Redesigning a nanobody against a DUF469 family protein

The target is a DUF469 family protein from Gammaproteobacteria, possibly a single domain of it: MANPKMKRRLRKKLYLDDFAVLGFDFSCEIDSNSELDVDGFFDGLIQLIESRNLLIGGVGTETEFSGFITSNERYSSATDEDREALKSWFDSVKGLDNIKVEPLCDAHYGY

The starting nanobody, numbered sequentially along its chain, is: DVQLQASGGGSVQAGGSLRLSCVASQNNGPIRVGGWYRQVPGSQRERVALIIQILPLYAGSVEGRFTISRDNAKNSIYLQMNNLKPEDSAVYYCRARYDEPYWGQGTQVTVSS

Predicted complex (target, then binder):
Amino acid sequence: MANPKMKRRLRKKLYLDDFAVLGFDFSCEIDSNSELDVDGFFDGLIQLIESRNLLIGGVGTETEFSGFITSNERYSSATDEDREALKSWFDSVKGLDNIKVEPLCDAHYGY
Amino acid sequence: DVQLQASGGGSVQAGGSLRLSCVASQNNGPIRVGGWYRQVPGSQRERVALIIQILPLYAGSVEGRFTISRDNAKNSIYLQMNNLKPEDSAVYYCRARYDEPYWGQGTQVTVSS
Repeated sequence: MANPKMKRRLRKKLYLDDFAVLGFDFSCEIDSNSELDVDGFFDGLIQLIESRNLLIGGVGTETEFSGFITSNERYSSATDEDREALKSWFDSVKGLDNIKVEPLCDAHYGY
Repeated sequence: DVQLQASGGGSVQAGGSLRLSCVASQNNGPIRVGGWYRQVPGSQRERVALIIQILPLYAGSVEGRFTISRDNAKNSIYLQMNNLKPEDSAVYYCRARYDEPYWGQGTQVTVSS
């Protein structure tokens, strides 16, 4: 696995070793029986993500979705403070179920 | 004020495809949340698809058939609709959020069996 002679430029291009960056997975559901303003919810989500200079991607439906959050800045990591902010914000929204905000992991390789 | 122009609707037979486009009248920065909604007369407008940065979200009824995308350089949001069904017939509206949200005019989609 390790390549002790790998050049710095290749490590940087591949986000390895000293260029590794962290992000975290999340998932949640929107209770279809709730009175949640779904448009307002997603408008609020992007405000939180952008206020912390984060990037959000993923897949899902409007009632069940999951994704990954990283720093919006190349070679920067999402932090535990970012994780906690997202978790706290999700917990504050009435109408969300099954909220999961995972520990930090490598943003490119998943470990 | 931002003006959004939705286009690409039309009539197709079931199983066909259409591509909707929503173009802003001027460059207002990046589209933070893009969306497509649809409405049948007499019913509530329903959300069809959203795109939040690089997170696309779909109504369950269109998942796997529709694809939302955006092109910030062209101030545009798209909806590729494949394998269309008669129940997809509706007026389709786009919504783009910059600092504030804006709505486009509708474009009619009619799918015949």

All structures and binding effects described here come from computation, not from experiments.

What happens with R32I/L50A, when the nanobody's R32 forms a salt bridge with target E50 and its L50 rests against target F42? The pair is predicted to destabilize the complex severely, and the starting sequence remains the working design. No reliable binding pose emerges. Losing either the charge pair or the hydrophobic bulk could be responsible.

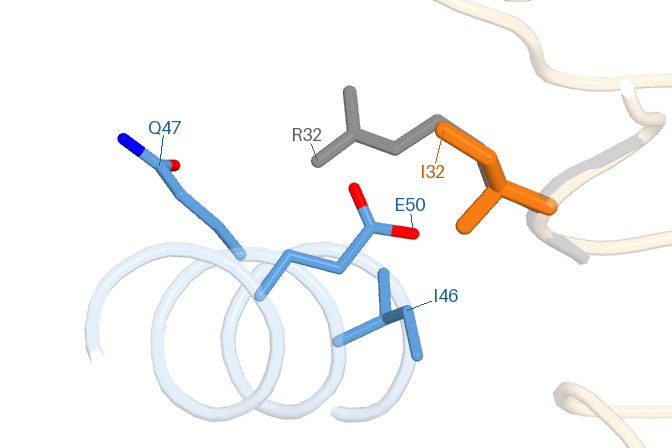
R32I near target I46, Q47 and E50, with the old side chain gray, the new one orange and target residues blue. In every panel, a dashed line is a polar contact in that particular model; the text follows the consensus of the predictions, so the two can differ.

How does I54T fare in CDR2, where I54 touches target G57 and makes a backbone hydrogen bond with target I56? Predicted binding hardly moves, so isoleucine stays. Threonine keeps the backbone bond and trades the G57 contact for another hydrogen bond to I56, perhaps an even exchange.

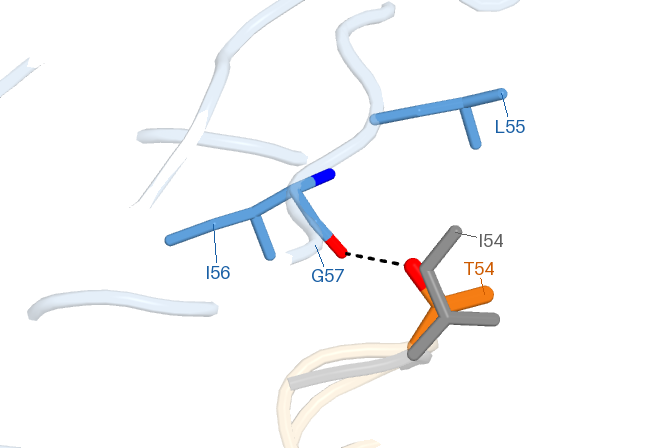
I54T beside target L55, I56 and G57.

What if that same isoleucine takes on a charge, with I54E? This replacement is predicted to boost binding and enters the working design. The backbone of E54 pairs with target G58 as well as I56, and the nanobody's L55 reaches target F65. The gain may come from how the loop lies along the target strand, since the glutamate forms no salt bridge.

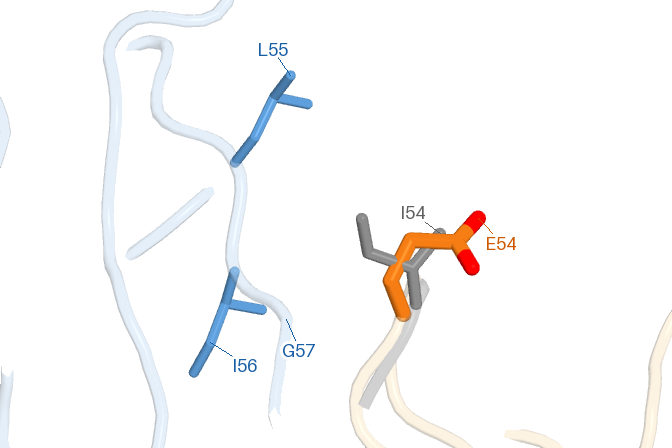
I54E beside target L55, I56 and G57.

Does R32K matter, with the arginine now lying against target I46 as well as pairing with E50? The predicted effect is neutral, and R32 stays. Lysine reproduces both the packing and the salt bridge, suggesting that either long, positive side chain can serve.

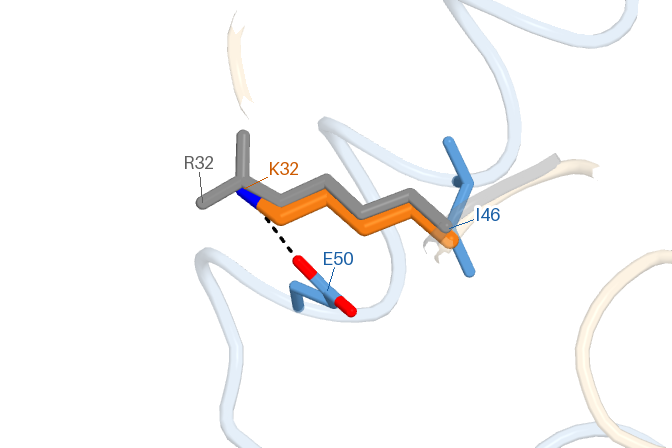
R32K with target I46 and E50.

What about R32Y/L55S, which changes that arginine and the leucine lying across target I56 through V59 and F65? The predicted effect is strongly negative, and the step is discarded. The nanobody cannot be placed with confidence. Tyrosine lacks the positive charge and serine offers little nonpolar surface, so either may contribute.

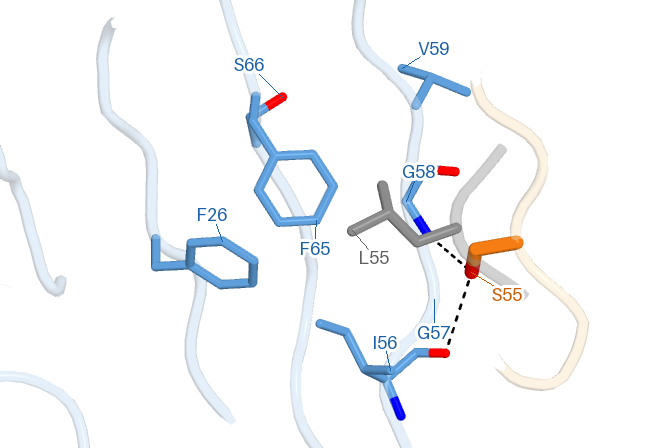
L55S among target F26, I56 through V59, F65 and S66.

How does L55A alone affect that leucine's patch? It is predicted to diminish binding, so leucine remains. Alanine reaches only target G57 and G58, and the nanobody's E54 loses its backbone bonds. Glycines have no side chains to cover a strand, and a bulky binder residue probably fills that space while steadying its neighbors.

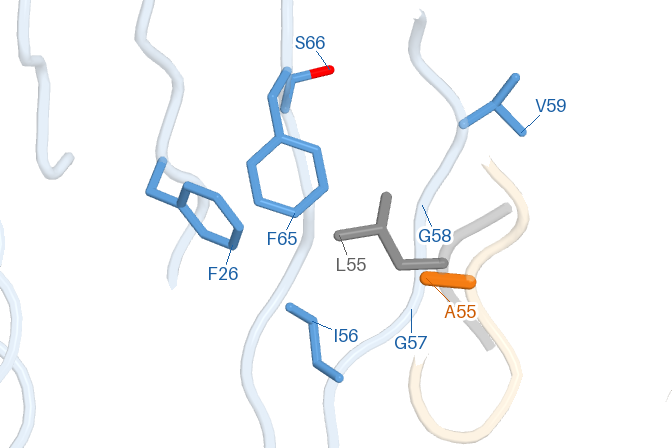
L55A among target F26, I56 through V59, F65 and S66.

Does L50M change anything where the nanobody's leucine meets target F42? The complex is predicted to be about as stable as before, and L50 is retained. Methionine touches the same ring, apparently substituting one hydrophobic contact for another.

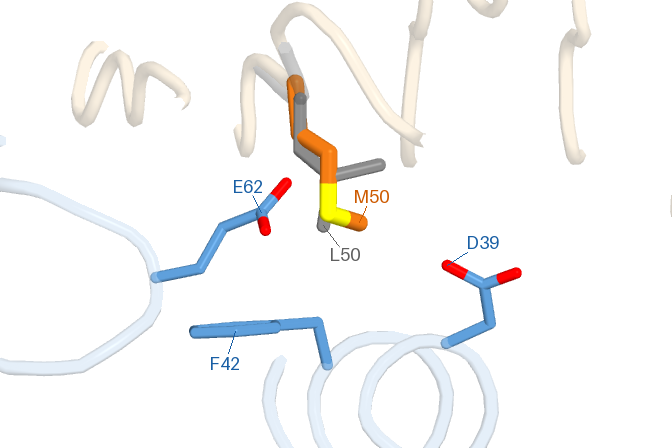
L50M near target D39, F42 and E62.

What comes of L55F/R97L, replacing the leucine over the target's glycines and the CDR3 arginine that forms a salt bridge with target D43? Together they are predicted to stabilize the complex, and both are carried forward. F55 keeps the leucine's contacts and adds target F26 and S66, while L97 touches D43 without a charge pair. The ring's wider reach is a plausible cause, but this step does not separate the two replacements.

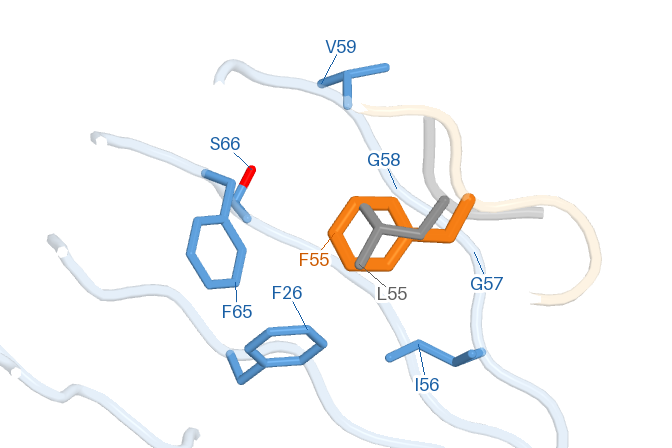
L55F among target F26, I56 through V59, F65 and S66.

And L97F, at a leucine that touches only target D43? Predicted binding is essentially unchanged, so L97 stays. The ring extends to target I46 and Q47, but extra contact on this partly polar helix surface seems to be worth little.

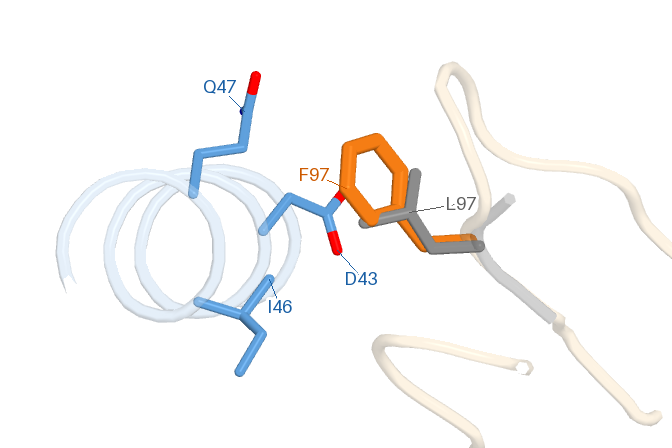
L97F with target D43, I46 and Q47.

How does L50P play out at the leucine beside target F42? It makes no appreciable difference to predicted binding and is not adopted. Proline still meets F42, which the nanobody's V33 now touches too. Small adjustments nearby may compensate for the shorter side chain.

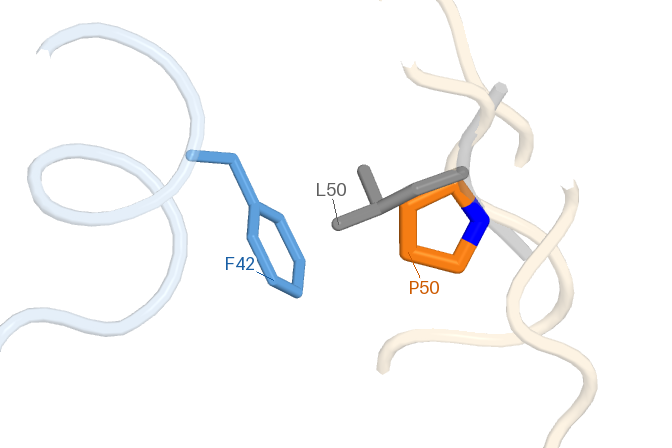
L50P beside target F42.

What does I52D/Y58N do, given that I52 sits against target F42 and I46 and Y58 makes a backbone bond with target G60? It is predicted to diminish binding sharply and is dropped. No dependable pose is found. Pressing a carboxylate against hydrophobic residues is likely to be costly, though the loss of tyrosine may also count.

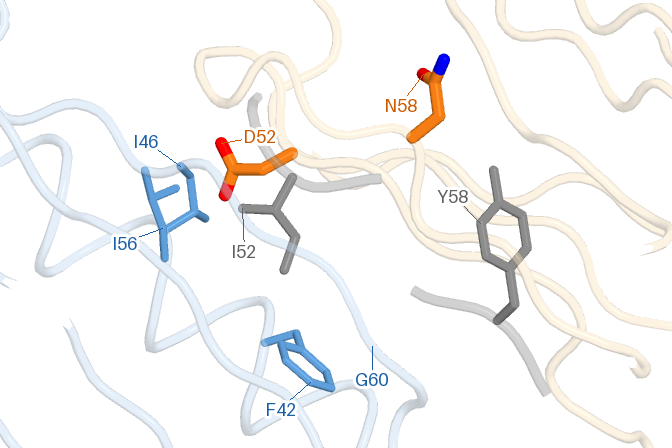
I52D/Y58N laid onto the earlier design's pose, with target F42, I46, I56 and G60.

Does E54N matter, now that the modelled glutamate only grazes target I56, G57 and G58? The predicted effect is negligible, and E54 stays. Asparagine makes equally faint contact, which suggests that a negative charge is not essential here.

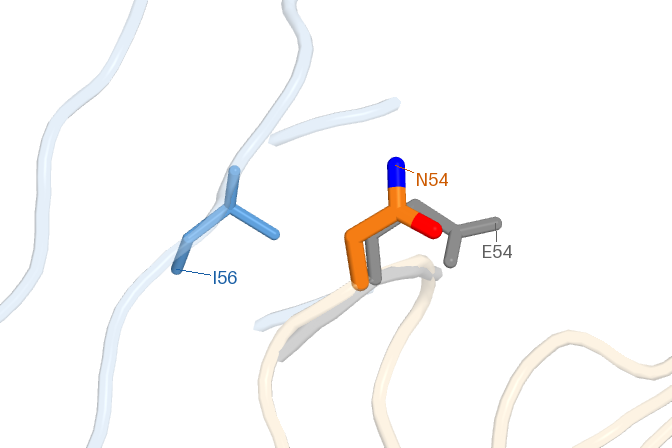
E54N near target I56.

What does R32I do by itself, when the arginine touches target I46, hydrogen-bonds to Q47 and pairs with E50? The predicted effect is large and negative, so arginine is kept. Isoleucine still touches I46 and E50 but makes neither polar interaction. Since lysine is tolerated, the positive charge is probably what counts, and its loss could be enough to explain the first step.

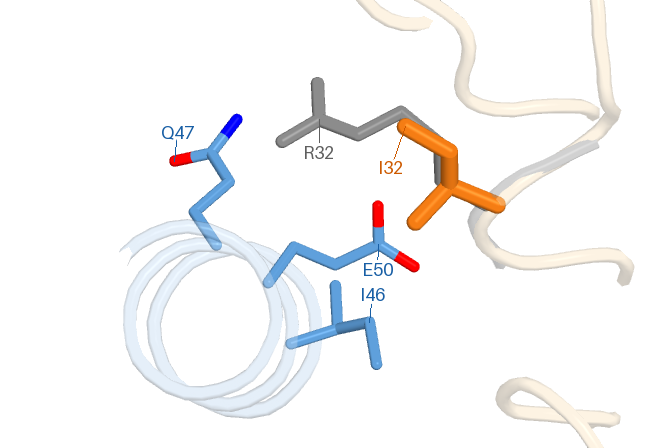
R32I with target I46, Q47 and E50.

What follows from P56T, at a proline that only brushes target G58, V59 and G60? It is predicted to stabilize the complex and joins the working design. T56 forms backbone hydrogen bonds with G58 and G60. Proline has no amide hydrogen to donate, so replacing it likely lets CDR2 pair more fully with the target strand, as in a beta sheet.

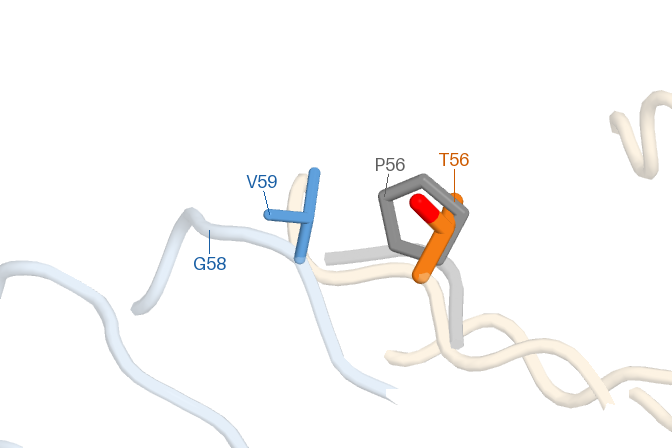
P56T alongside target G58 and V59.

How about V33D, at a CDR1 valine resting on target I46? The predicted effect is negative, and valine stays. Aspartate still touches I46 but lies close to target E50, while the nanobody's R32 loses its packing against both. Repulsion between the acids may be unsettling this part of the interface.

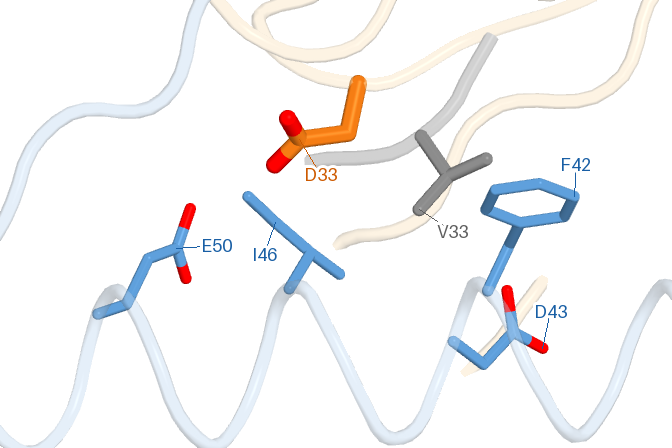
V33D near target F42, D43, I46 and E50.

What is the effect of Q53R/F55S? The nanobody's Q53 touches target I46, L55 and I56 and bonds to the I56 backbone, while F55 covers target F42, I56 through V59 and F65. The pair is predicted to destabilize the complex greatly and is rejected. There is no trustworthy pose to inspect. Losing the ring would fit the L55A result, but the arginine's share is unknown.

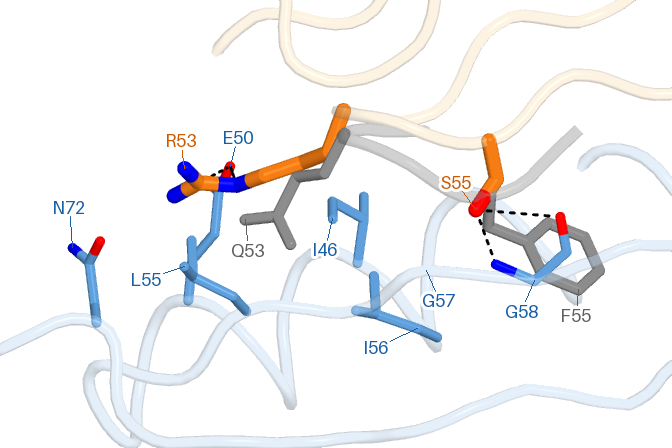
Q53R/F55S with target I46, E50, L55 through G58 and N72.

Where does F55W/L97M lead, changing that same ring and the leucine against target D43? Predicted binding stays about level, and neither replacement is kept. Tryptophan adds contacts with target F26, L45, S66 and G67 and hydrogen bonds to the I56 and S66 backbones, while methionine still touches D43. These contacts do not explain the lack of a gain.

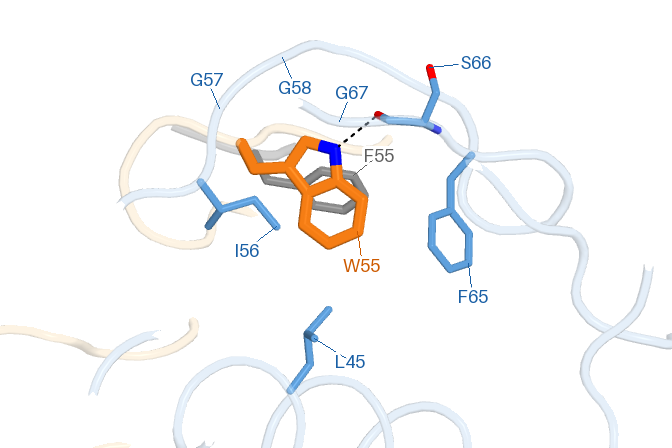
F55W among target L45, I56 through G58 and F65 through G67.

What about I52L/F55Y, altering the isoleucine on target F42 and I46 along with the ring over the glycine-rich strand? This step is predicted to boost binding, and both replacements enter the working design. L52 keeps the isoleucine's contacts and adds target I56. Y55 leaves target F42, reaches S66 and G67, and hydrogen-bonds to the backbones of G60 and S66. A closer hydrophobic fit and a well-placed hydroxyl may both help, though neither is tested alone.

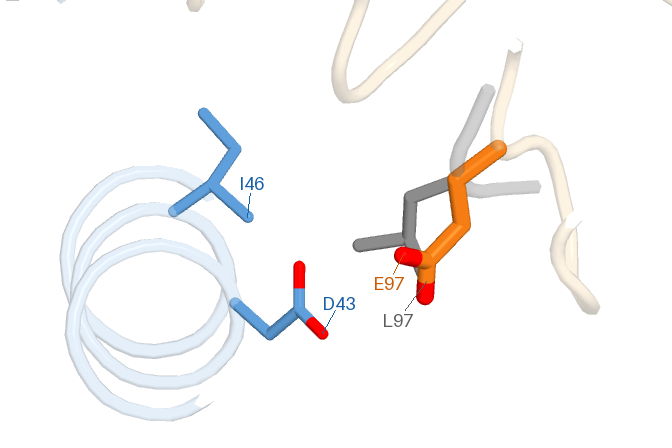
Wait-free correction is not needed here.

I made an error in the figure placement above and omitted a step, so the sequence from the F55W figure onward should read as follows.

What does L97E do to the leucine's contact with target D43, in the design that still carries I52 and F55? It is predicted to diminish binding, so L97 stays. Glutamate puts a negative charge close to D43, and repulsion is the likely cause. This step precedes I52L/F55Y, which is made from that same working design.

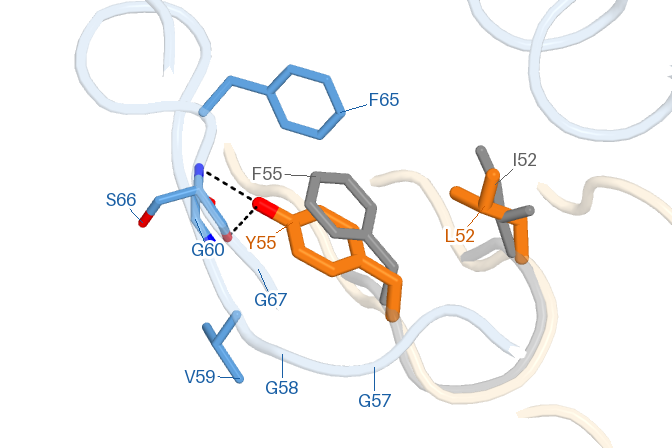
I52L/F55Y with target G57 through G60 and F65 through G67.

The best design overall carries I52L/I54E/L55Y/P56T/R97L and is predicted to bind far better than the start: DVQLQASGGGSVQAGGSLRLSCVASQNNGPIRVGGWYRQVPGSQRERVALILQEYTLYAGSVEGRFTISRDNAKNSIYLQMNNLKPEDSAVYYCRALYDEPYWGQGTQVTVSS

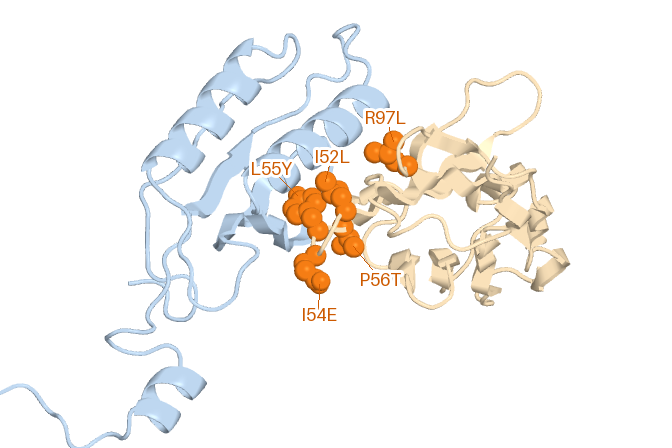
The final complex, with the target pale blue, the nanobody pale orange and changed side chains as orange spheres.

The predictions favor a binder whose CDR2 pairs with the target strand from I56 to G60, using the backbone at nanobody positions 54, 56 and 58. Position 54 accepts glutamate or asparagine, and position 56 does better with threonine than with proline. Position 55 suits a large side chain, with tyrosine in the best design, while positions 33, 50 and 52 supply hydrophobic contact with target F42 and I46.

Around that core, the target is acidic. The predictions favor arginine or lysine at nanobody position 32, facing target E50. The nanobody's R47 and R95 also form salt bridges, though neither is varied, and position 97 accepts several nonpolar side chains. The changes to avoid are removing the positive charge at 32, shrinking 55, and placing an acid at 33, at 97 or probably at 52.